Edits to a minibinder against a type III secretion system chaperone

The target is a type III secretion system chaperone from Hydrogenophaga.

Target sequence: MEKPMNTDDVIQAIATAMGVPELRLDEHGCARLRVDDRLDVNFEASGSSHLLHVYCTLGPVPSADRERTFEQLLMANLFGADTGGATLAIDAEFNEVVLCTDVGNHGWTNELIMSRLQRFIDAAETWQERFAAPQSTAASTDPRPPAAPSFLHV

Starting binder sequence: SNIEVITREDILEAVARILERFEETGDLEAALDLIFNILRVFKELVTAPIILEFVRRNNLRGEYGGIIERLEEFVRRQEERRREREEREGR

Predicted complex (target, then binder):
């Protein structure tokens, strides 16, 4: 009989598969990865011991055409096909579009966890390009808010 | 792919550098932009006590009341989660 994975086990599986053995949940139940210098993926342990929230901010909600933007997000969420099985949401407090999902549900294998995470990353990159493209001639050349090392002298 | 871990300590150090730069330049708008960008990107509110102190010292509570209330609620929930975990694990 297989042991249920807790959120530390899920993070360990991700750390091993991605070759980043230092990835651990901190004392607040959070962890973070920067992927390909463009995507910041956040992990947070849920109230349950088995479910890990995964989320990524994609960019600000544009000030123009907000109704069309919201319609496109809602249409993309239908059955999860355009979101890699994740959910597009609005963080109203920061006026941000966020992609979010959960991994590590009971019975998940390491292969399923990584498949879900890869689909999440692919979807997040696709949608991030959408919110980075308008108005920005330098969106791909200007760093997003960097990790702490980027704020220090390099 | 290139994959990099961003730790709580990395985020805290970045905030400290932002505040240090603010003390040198007095550029409040630049400091606010950078601090809130860290919150937007990481959504990890480990910096919440530091931000709350910055807001208090610069009398910004009225201007950012909604966000401040959210930060205070988040800090409270994190403390509650920590206590519950400790009670469950051996107390």
């Amino acid at each position: 009989m297989e042991k249920p994975m807790n959120t530390d086990d899920v993070i360990q599986a991700i750390a091993t598969a991605m070759g980043v053995p230092e990835l651990r949940l901190d004392e607040h139940g959070c962890a973070r990865l920067r992927v390909d210098d463009r995507l910041d993926v956040n992990f947070e342990a849920s109230g349950s011991s088995h479910l890990l929230h995964v989320y990524c901010t994609l960019g600000p909600v544009p000030s123009a055409d907000r109704e069309r933007t919201f319609e496109q997000l809602l249409m993309a969420n239908l059955f999860g096909a355009d979101t890699g099985g994740a959910t597009l949401a609005i963080d109203a407090e920061f006026n941000e579009v966020v992609l979010c999902t959960d991994v590590g549900n009971h019975g998940w294998t390491n292969e399923l966890i990584m498949s879900r995470l890869q689909r999440f990353i692919d979807a997040a990159e696709t949608w991030q390009e959408r919110f980075a493209a308008p108005q920005s001639t330098a969106a791909s050349t200007d760093p997003r808010p960097p990790a702490a090392p980027s704020f220090l002298h390099v | 792919s290139n994959i990099e871990v961003i730790t709580r300590e990395d985020i805290l150090e970045a905030v400290a550098r932002i505040l240090e730069r603010f003390e040198e330049t007095g550029d409040l708008e630049a400091a606010l932009d950078l601090i809130f960008n860290i919150l937007r990107v990481f959504k990890e509110l480990v910096t919440a006590p530091i931000i709350l102190e910055f807001v208090r010292r610069n009398n910004l509570r009225g201007e950012y009341g909604g966000i401040i209330e959210r930060l205070e609620e988040f800090v409270r929930r994190q403390e509650e989660r920590r206590r519950e975990r400790e009670e469950r694990e051996g107390r």

All structures and binding outcomes described here are computed predictions, not experimental measurements.

(1) Mutant R8Y/E44A is predicted to bind about as well as the starting design, which is retained. In the binder's first helix, tyrosine keeps the packing of R8 against target H28 but gives up its salt bridge to target E27. At loop position 44, alanine removes both a salt bridge to target R32 and a like charge near target D26. The binder shifts, and the losses and gains may cancel.

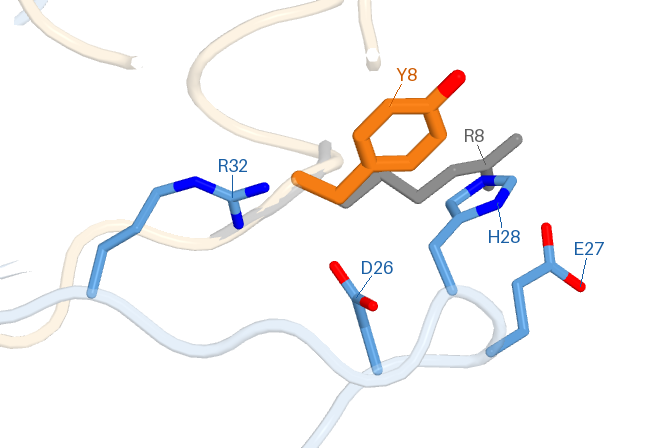
R8Y is shown with the old side chain in gray, the new one in orange, and target D26, E27, H28 and R32 in blue. In every panel, a dashed line is a polar contact in that particular model; the text counts only contacts that most of the models share.

(2) Mutant S1R/R8W is predicted to bind far more tightly and becomes the best design so far. Whereas the terminal serine only grazes target D36, arginine lies against target V35, D36 and I121 and forms salt bridges with D122 and E125. Tryptophan trades the salt bridge to target E27 for a hydrogen bond to D26 and packing against D26, H28 and R32. The binder shifts, and its K43 gains a salt bridge to target E96. Charge pairing and the broad indole ring both plausibly help, but their contributions are not separated.

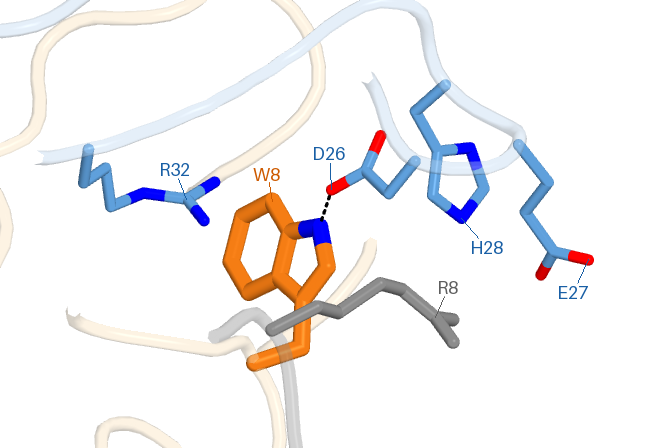
R8W is shown with target D26, E27, H28 and R32.

(3) Mutant W8K is expected to be a much weaker binder than the best design so far. Lysine restores a salt bridge to target E27 but loses the ring's contacts with target D26, H28 and R32. The pose changes, and binder K43 loses its links to target Y55, E96 and V98. Because binder R1 is still present, this suggests that tryptophan supplies something a flexible positive side chain cannot.

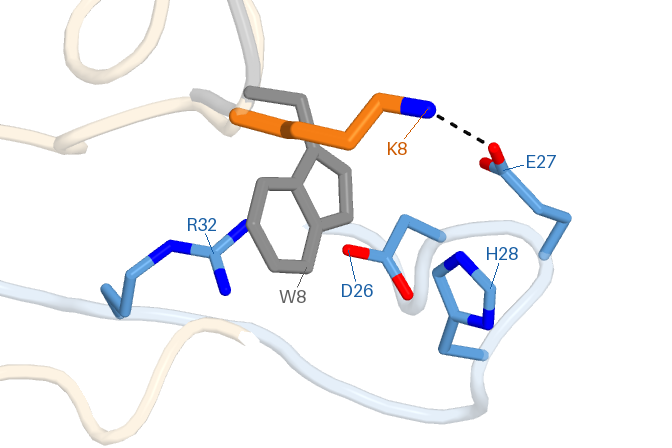
W8K is shown with target D26, E27, H28 and R32.

(4) With N37L/F74L, the modelled interface deteriorates sharply. Position 37, in the binder's second helix, exchanges contact with target P143 for F151, which binder A14 and L34 now also meet. In the fourth helix, leucine still lies against target E93 and F94, as phenylalanine did. The added nonpolar contacts do not explain the decline, and this mutant alone cannot assign it to either edit.

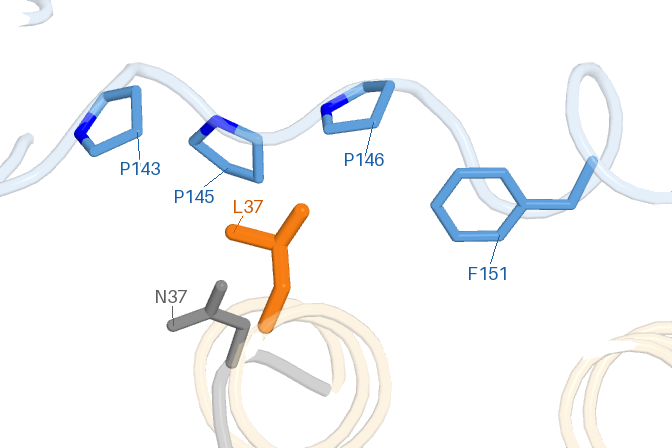
N37L is shown with target P143, P145, P146 and F151.

(5) Mutant L45W is predicted to bind far worse. The original loop leucine only brushes target E44, and tryptophan finds no stable partner. Elsewhere the binder gains contacts near the target's C terminus, but its W8 loses the hydrogen bond to target D26 and packing with R32, and its K43 loses a backbone hydrogen bond to target Y55. The bulky ring may disturb how the loop and first helix sit.

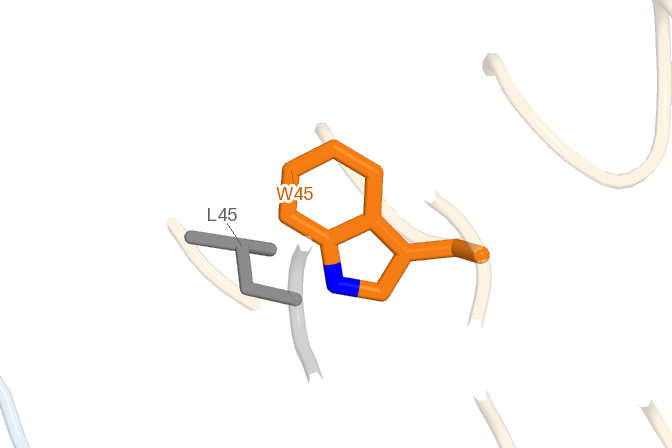
L45W is shown with the old binder laid onto the new pose and no target residue near enough to draw.

(6) Mutant T7W/K43H is predicted to bind much more weakly. Beforehand, binder loop residue T7 makes only glancing contact with target R32, whereas K43 lies against target Y55, T57 and V98 and pairs with D91 and E96. The mutant cannot be placed reliably, so its contacts are unknown. A shorter, mostly neutral histidine would probably serve that acidic pair poorly, although the added bulk at position 7 could also be responsible.

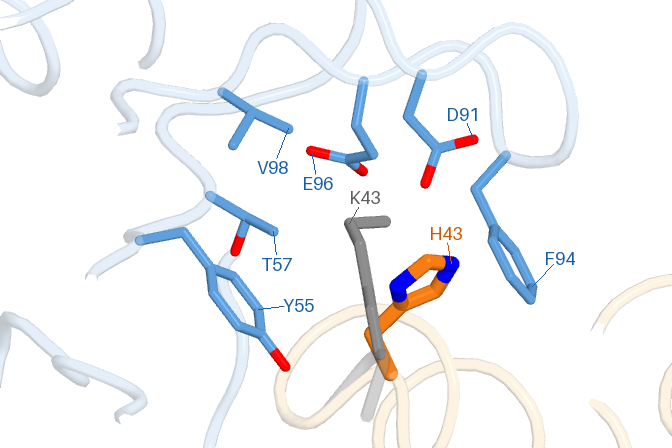
K43H is shown with target Y55, T57, D91, F94, E96 and V98.

(7) With N37E, predicted binding is essentially unchanged, and the edit is not kept. The asparagine rests against target P143, while glutamate only skims target P149 and S150. Binder A14 and F42 pick up target F151, and binder R77 loses its salt bridge to target E93. The contact with P143 therefore appears dispensable.

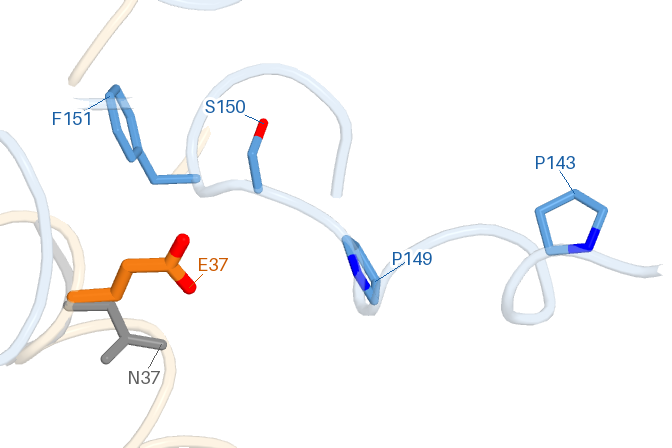
N37E is shown with target P143, P149, S150 and F151.

(8) Mutant L39I is expected to be a far weaker binder. Isoleucine, in the second helix, makes fuller contact with target F94 than leucine does. However, binder F36 loses that same ring, and binder K43 loses its backbone hydrogen bond to target Y55 and its packing with V98. Branching next to the backbone may unsettle the helix and the loop that follows it.

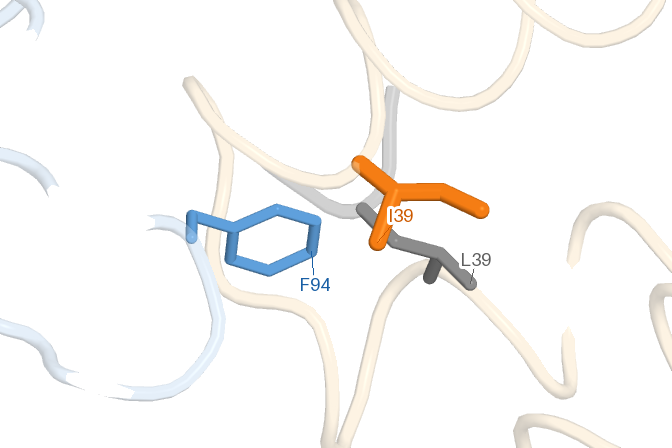
L39I is shown with target F94.

(9) With I38M, the modelled interface deteriorates greatly. Isoleucine in the second helix rests on target P145, whereas methionine holds no lasting contact. Binder W8 also loses its hydrogen bond to target D26 and packing with R32, and binder E44 parts from the target's own E44. The longer, more flexible side chain may support the surrounding interface less well.

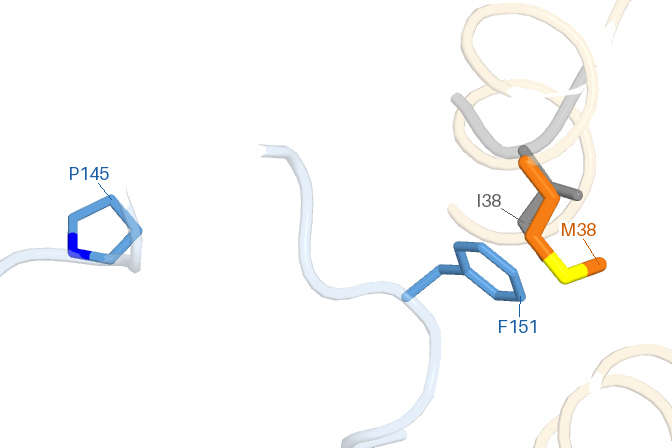
I38M is shown with target P145 and F151.

(10) Mutant F42Y is predicted to bind better and becomes the best design so far, retaining S1R/R8W. The loop phenylalanine lies against target R32, D40 and P145. Tyrosine stays against R32, meets target N42 and forms a hydrogen bond with D40. The binder shifts and its K43 leaves target V98, but a ring bearing a hydroxyl appears to suit this polar patch well enough to outweigh that loss.

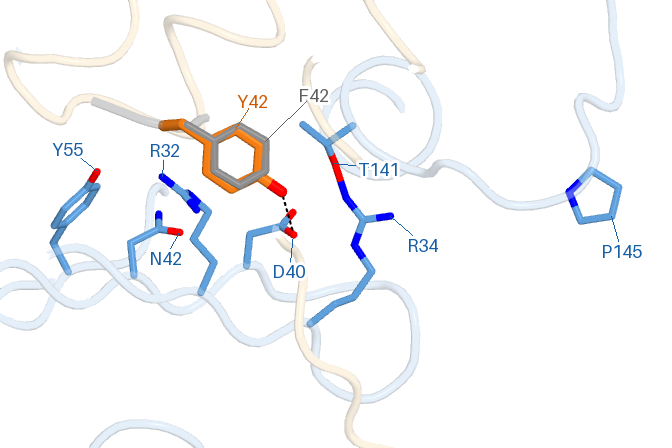
F42Y is shown with target R32, D40, N42, P145 and nearby residues.

(11) Mutant I3L/V41I is predicted to bind about as tightly as the new best design so far and is not carried forward. In the binder's strand, leucine covers the same hydrophobic patch as isoleucine, formed by target M18, V20, L33 and V35. At the end of the second helix, I41 preserves valine's packing with target D40 and backbone hydrogen bond to N42, while exchanging T141 for A148. These conservative edits seem tolerated, even though the pose shifts and binder Y42 loses its hydrogen bond to target D40 and contact with N42.

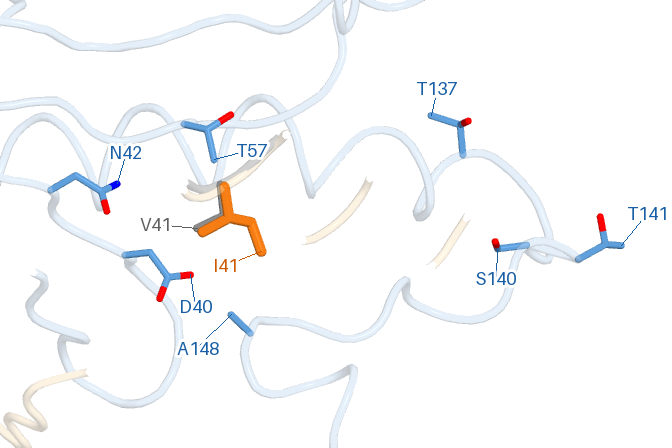
V41I is shown with target D40, N42, T141, A148 and nearby residues.

(12) Mutant I3Q/R17A is predicted to bind far more weakly. No dependable bound arrangement emerges, leaving only the earlier contacts to interpret. Binder I3 sits against target M18, V20, L33 and V35, while R17, in the first helix, scarcely reaches target R144 and L152. Offering a polar amide to a hydrophobic patch is the likelier cause, but an effect of R17A cannot be excluded.

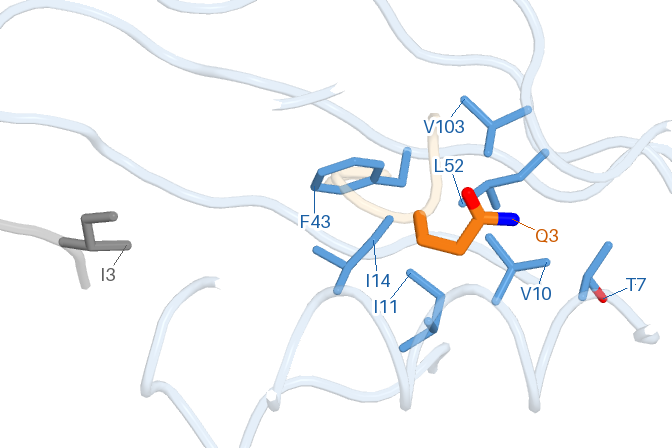
I3Q is shown with the mutant laid onto the earlier design's pose, alongside target T7, V10, I11, I14, F43, L52 and V103.

(13) With V41I alone, predicted binding stays about the same, and valine is retained. Isoleucine again keeps the packing with target D40 and the backbone hydrogen bond to N42. Contact with target T141 disappears, and binder A14 gains target F151. A bond made through the backbone need not depend on an extra side-chain carbon, which may explain the tolerance.

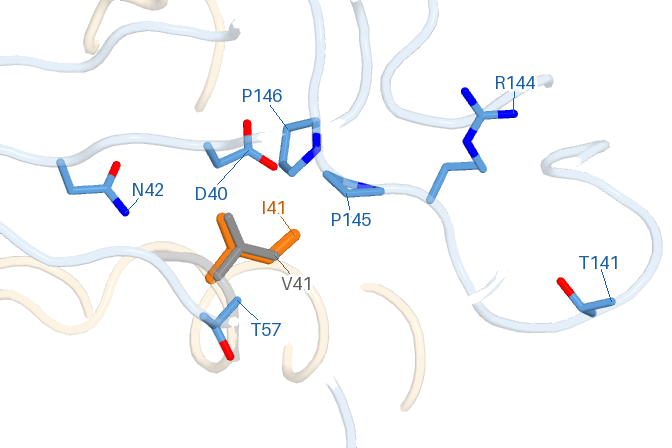
V41I is shown with target D40, N42, T57, T141 and nearby residues.

(14) Mutant I3L/Y42F is expected to be a much weaker binder. Leucine again preserves the strand's hydrophobic contacts. Phenylalanine cannot form the hydroxyl's bond to target D40, although it regains target P145 and makes a backbone hydrogen bond to Y55. Binder W8 loses its hydrogen bond to target D26 and packing with R32, and binder F36 leaves target F94. Mutants 10 and 11 point to Y42F as the more probable cause, though the two edits may act together.

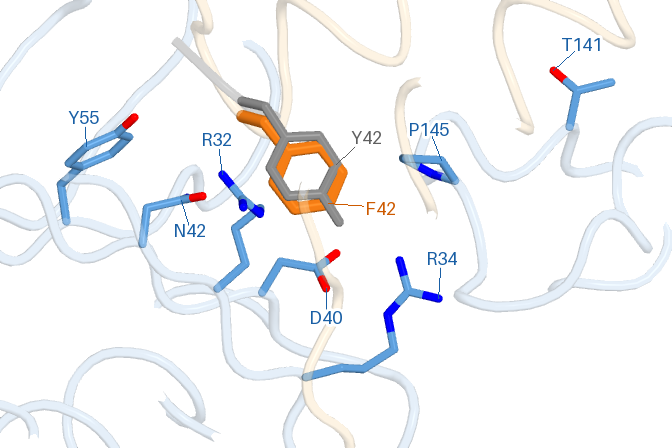
Y42F is shown with target R32, D40, N42, Y55, P145 and nearby residues.

(15) With E44R, the modelled interface deteriorates markedly. The binder's loop glutamate forms a salt bridge with target R32, lies against target C30 and E44, and makes a backbone hydrogen bond to target Y55. Arginine keeps only the C30 contact, the pose shifts, and binder Y42 parts from target N42. Since alanine was tolerated here alongside R8Y in the starting design, added bulk or repulsion from target R32 may matter more than the missing salt bridge.

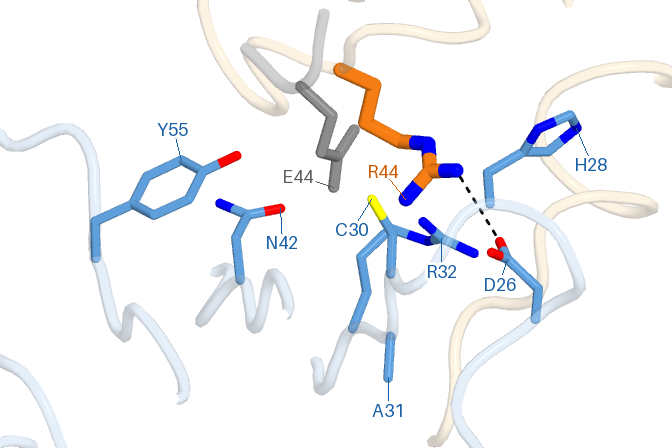
Binder E44R is shown with target C30, R32, N42, Y55 and nearby residues.

(16) Mutant F74L is predicted to bind far worse. Leucine in the fourth helix still meets target E93 and F94, yet binder F36 loses target F94, and binder W8 loses its hydrogen bond to target D26 and packing with R32. The larger aromatic ring may brace the binder in a way that sustains these other contacts. F74L could therefore account for the decline of mutant 4, leaving the effect of N37L unresolved.

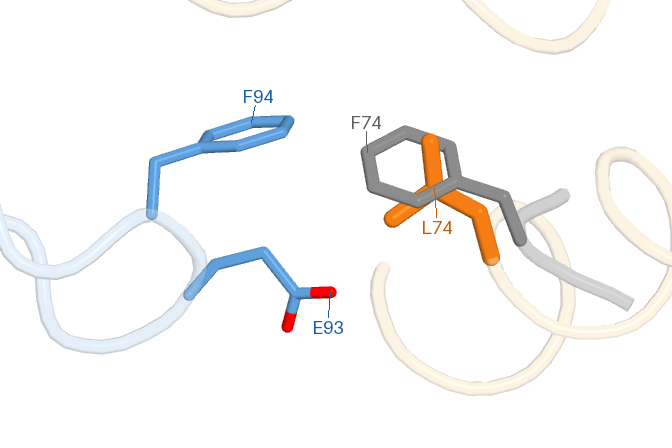
F74L is shown with target E93 and F94.

The best design overall is mutant 10, which carries S1R/R8W/F42Y. Its interface is modelled with confidence, and it is predicted to bind far more tightly than the starting design.

Final binder sequence: RNIEVITWEDILEAVARILERFEETGDLEAALDLIFNILRVYKELVTAPIILEFVRRNNLRGEYGGIIERLEEFVRRQEERRREREEREGR

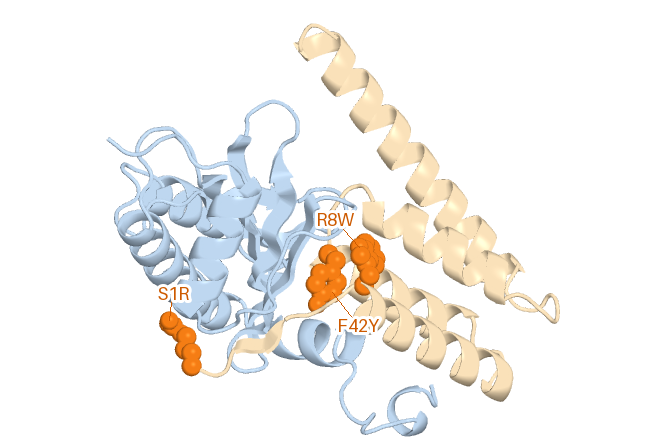
The final complex is shown with the target in pale blue, the binder in pale orange, and the side chains changed by S1R/R8W/F42Y as orange spheres.

The predictions favor a binder whose N-terminal segment pairs with the backbone of target R32, R34 and D36, with isoleucine or leucine at position 3 covering target M18, V20, L33 and V35. They also favor aromatic side chains that can donate hydrogen bonds around target R32: tryptophan at binder position 8, reaching target D26, and tyrosine at 42, reaching target D40. Complementary charges surround these contacts, with binder R1 facing target D122 and E125, binder K43 facing target D91 and E96, and binder E44 facing target R32, although the roles of R1 and K43 are not isolated. Phenylalanine is preferred to leucine at binder position 74, beside target E93 and F94.

The modelled interface tolerates N37E and V41I without benefit. The predictions argue against lysine at binder position 8, arginine at 44 and tryptophan at 45 and, less certainly, against glutamine at 3 and histidine at 43. They also favor keeping binder I38 and L39, where even conservative replacements cost contacts elsewhere in the interface.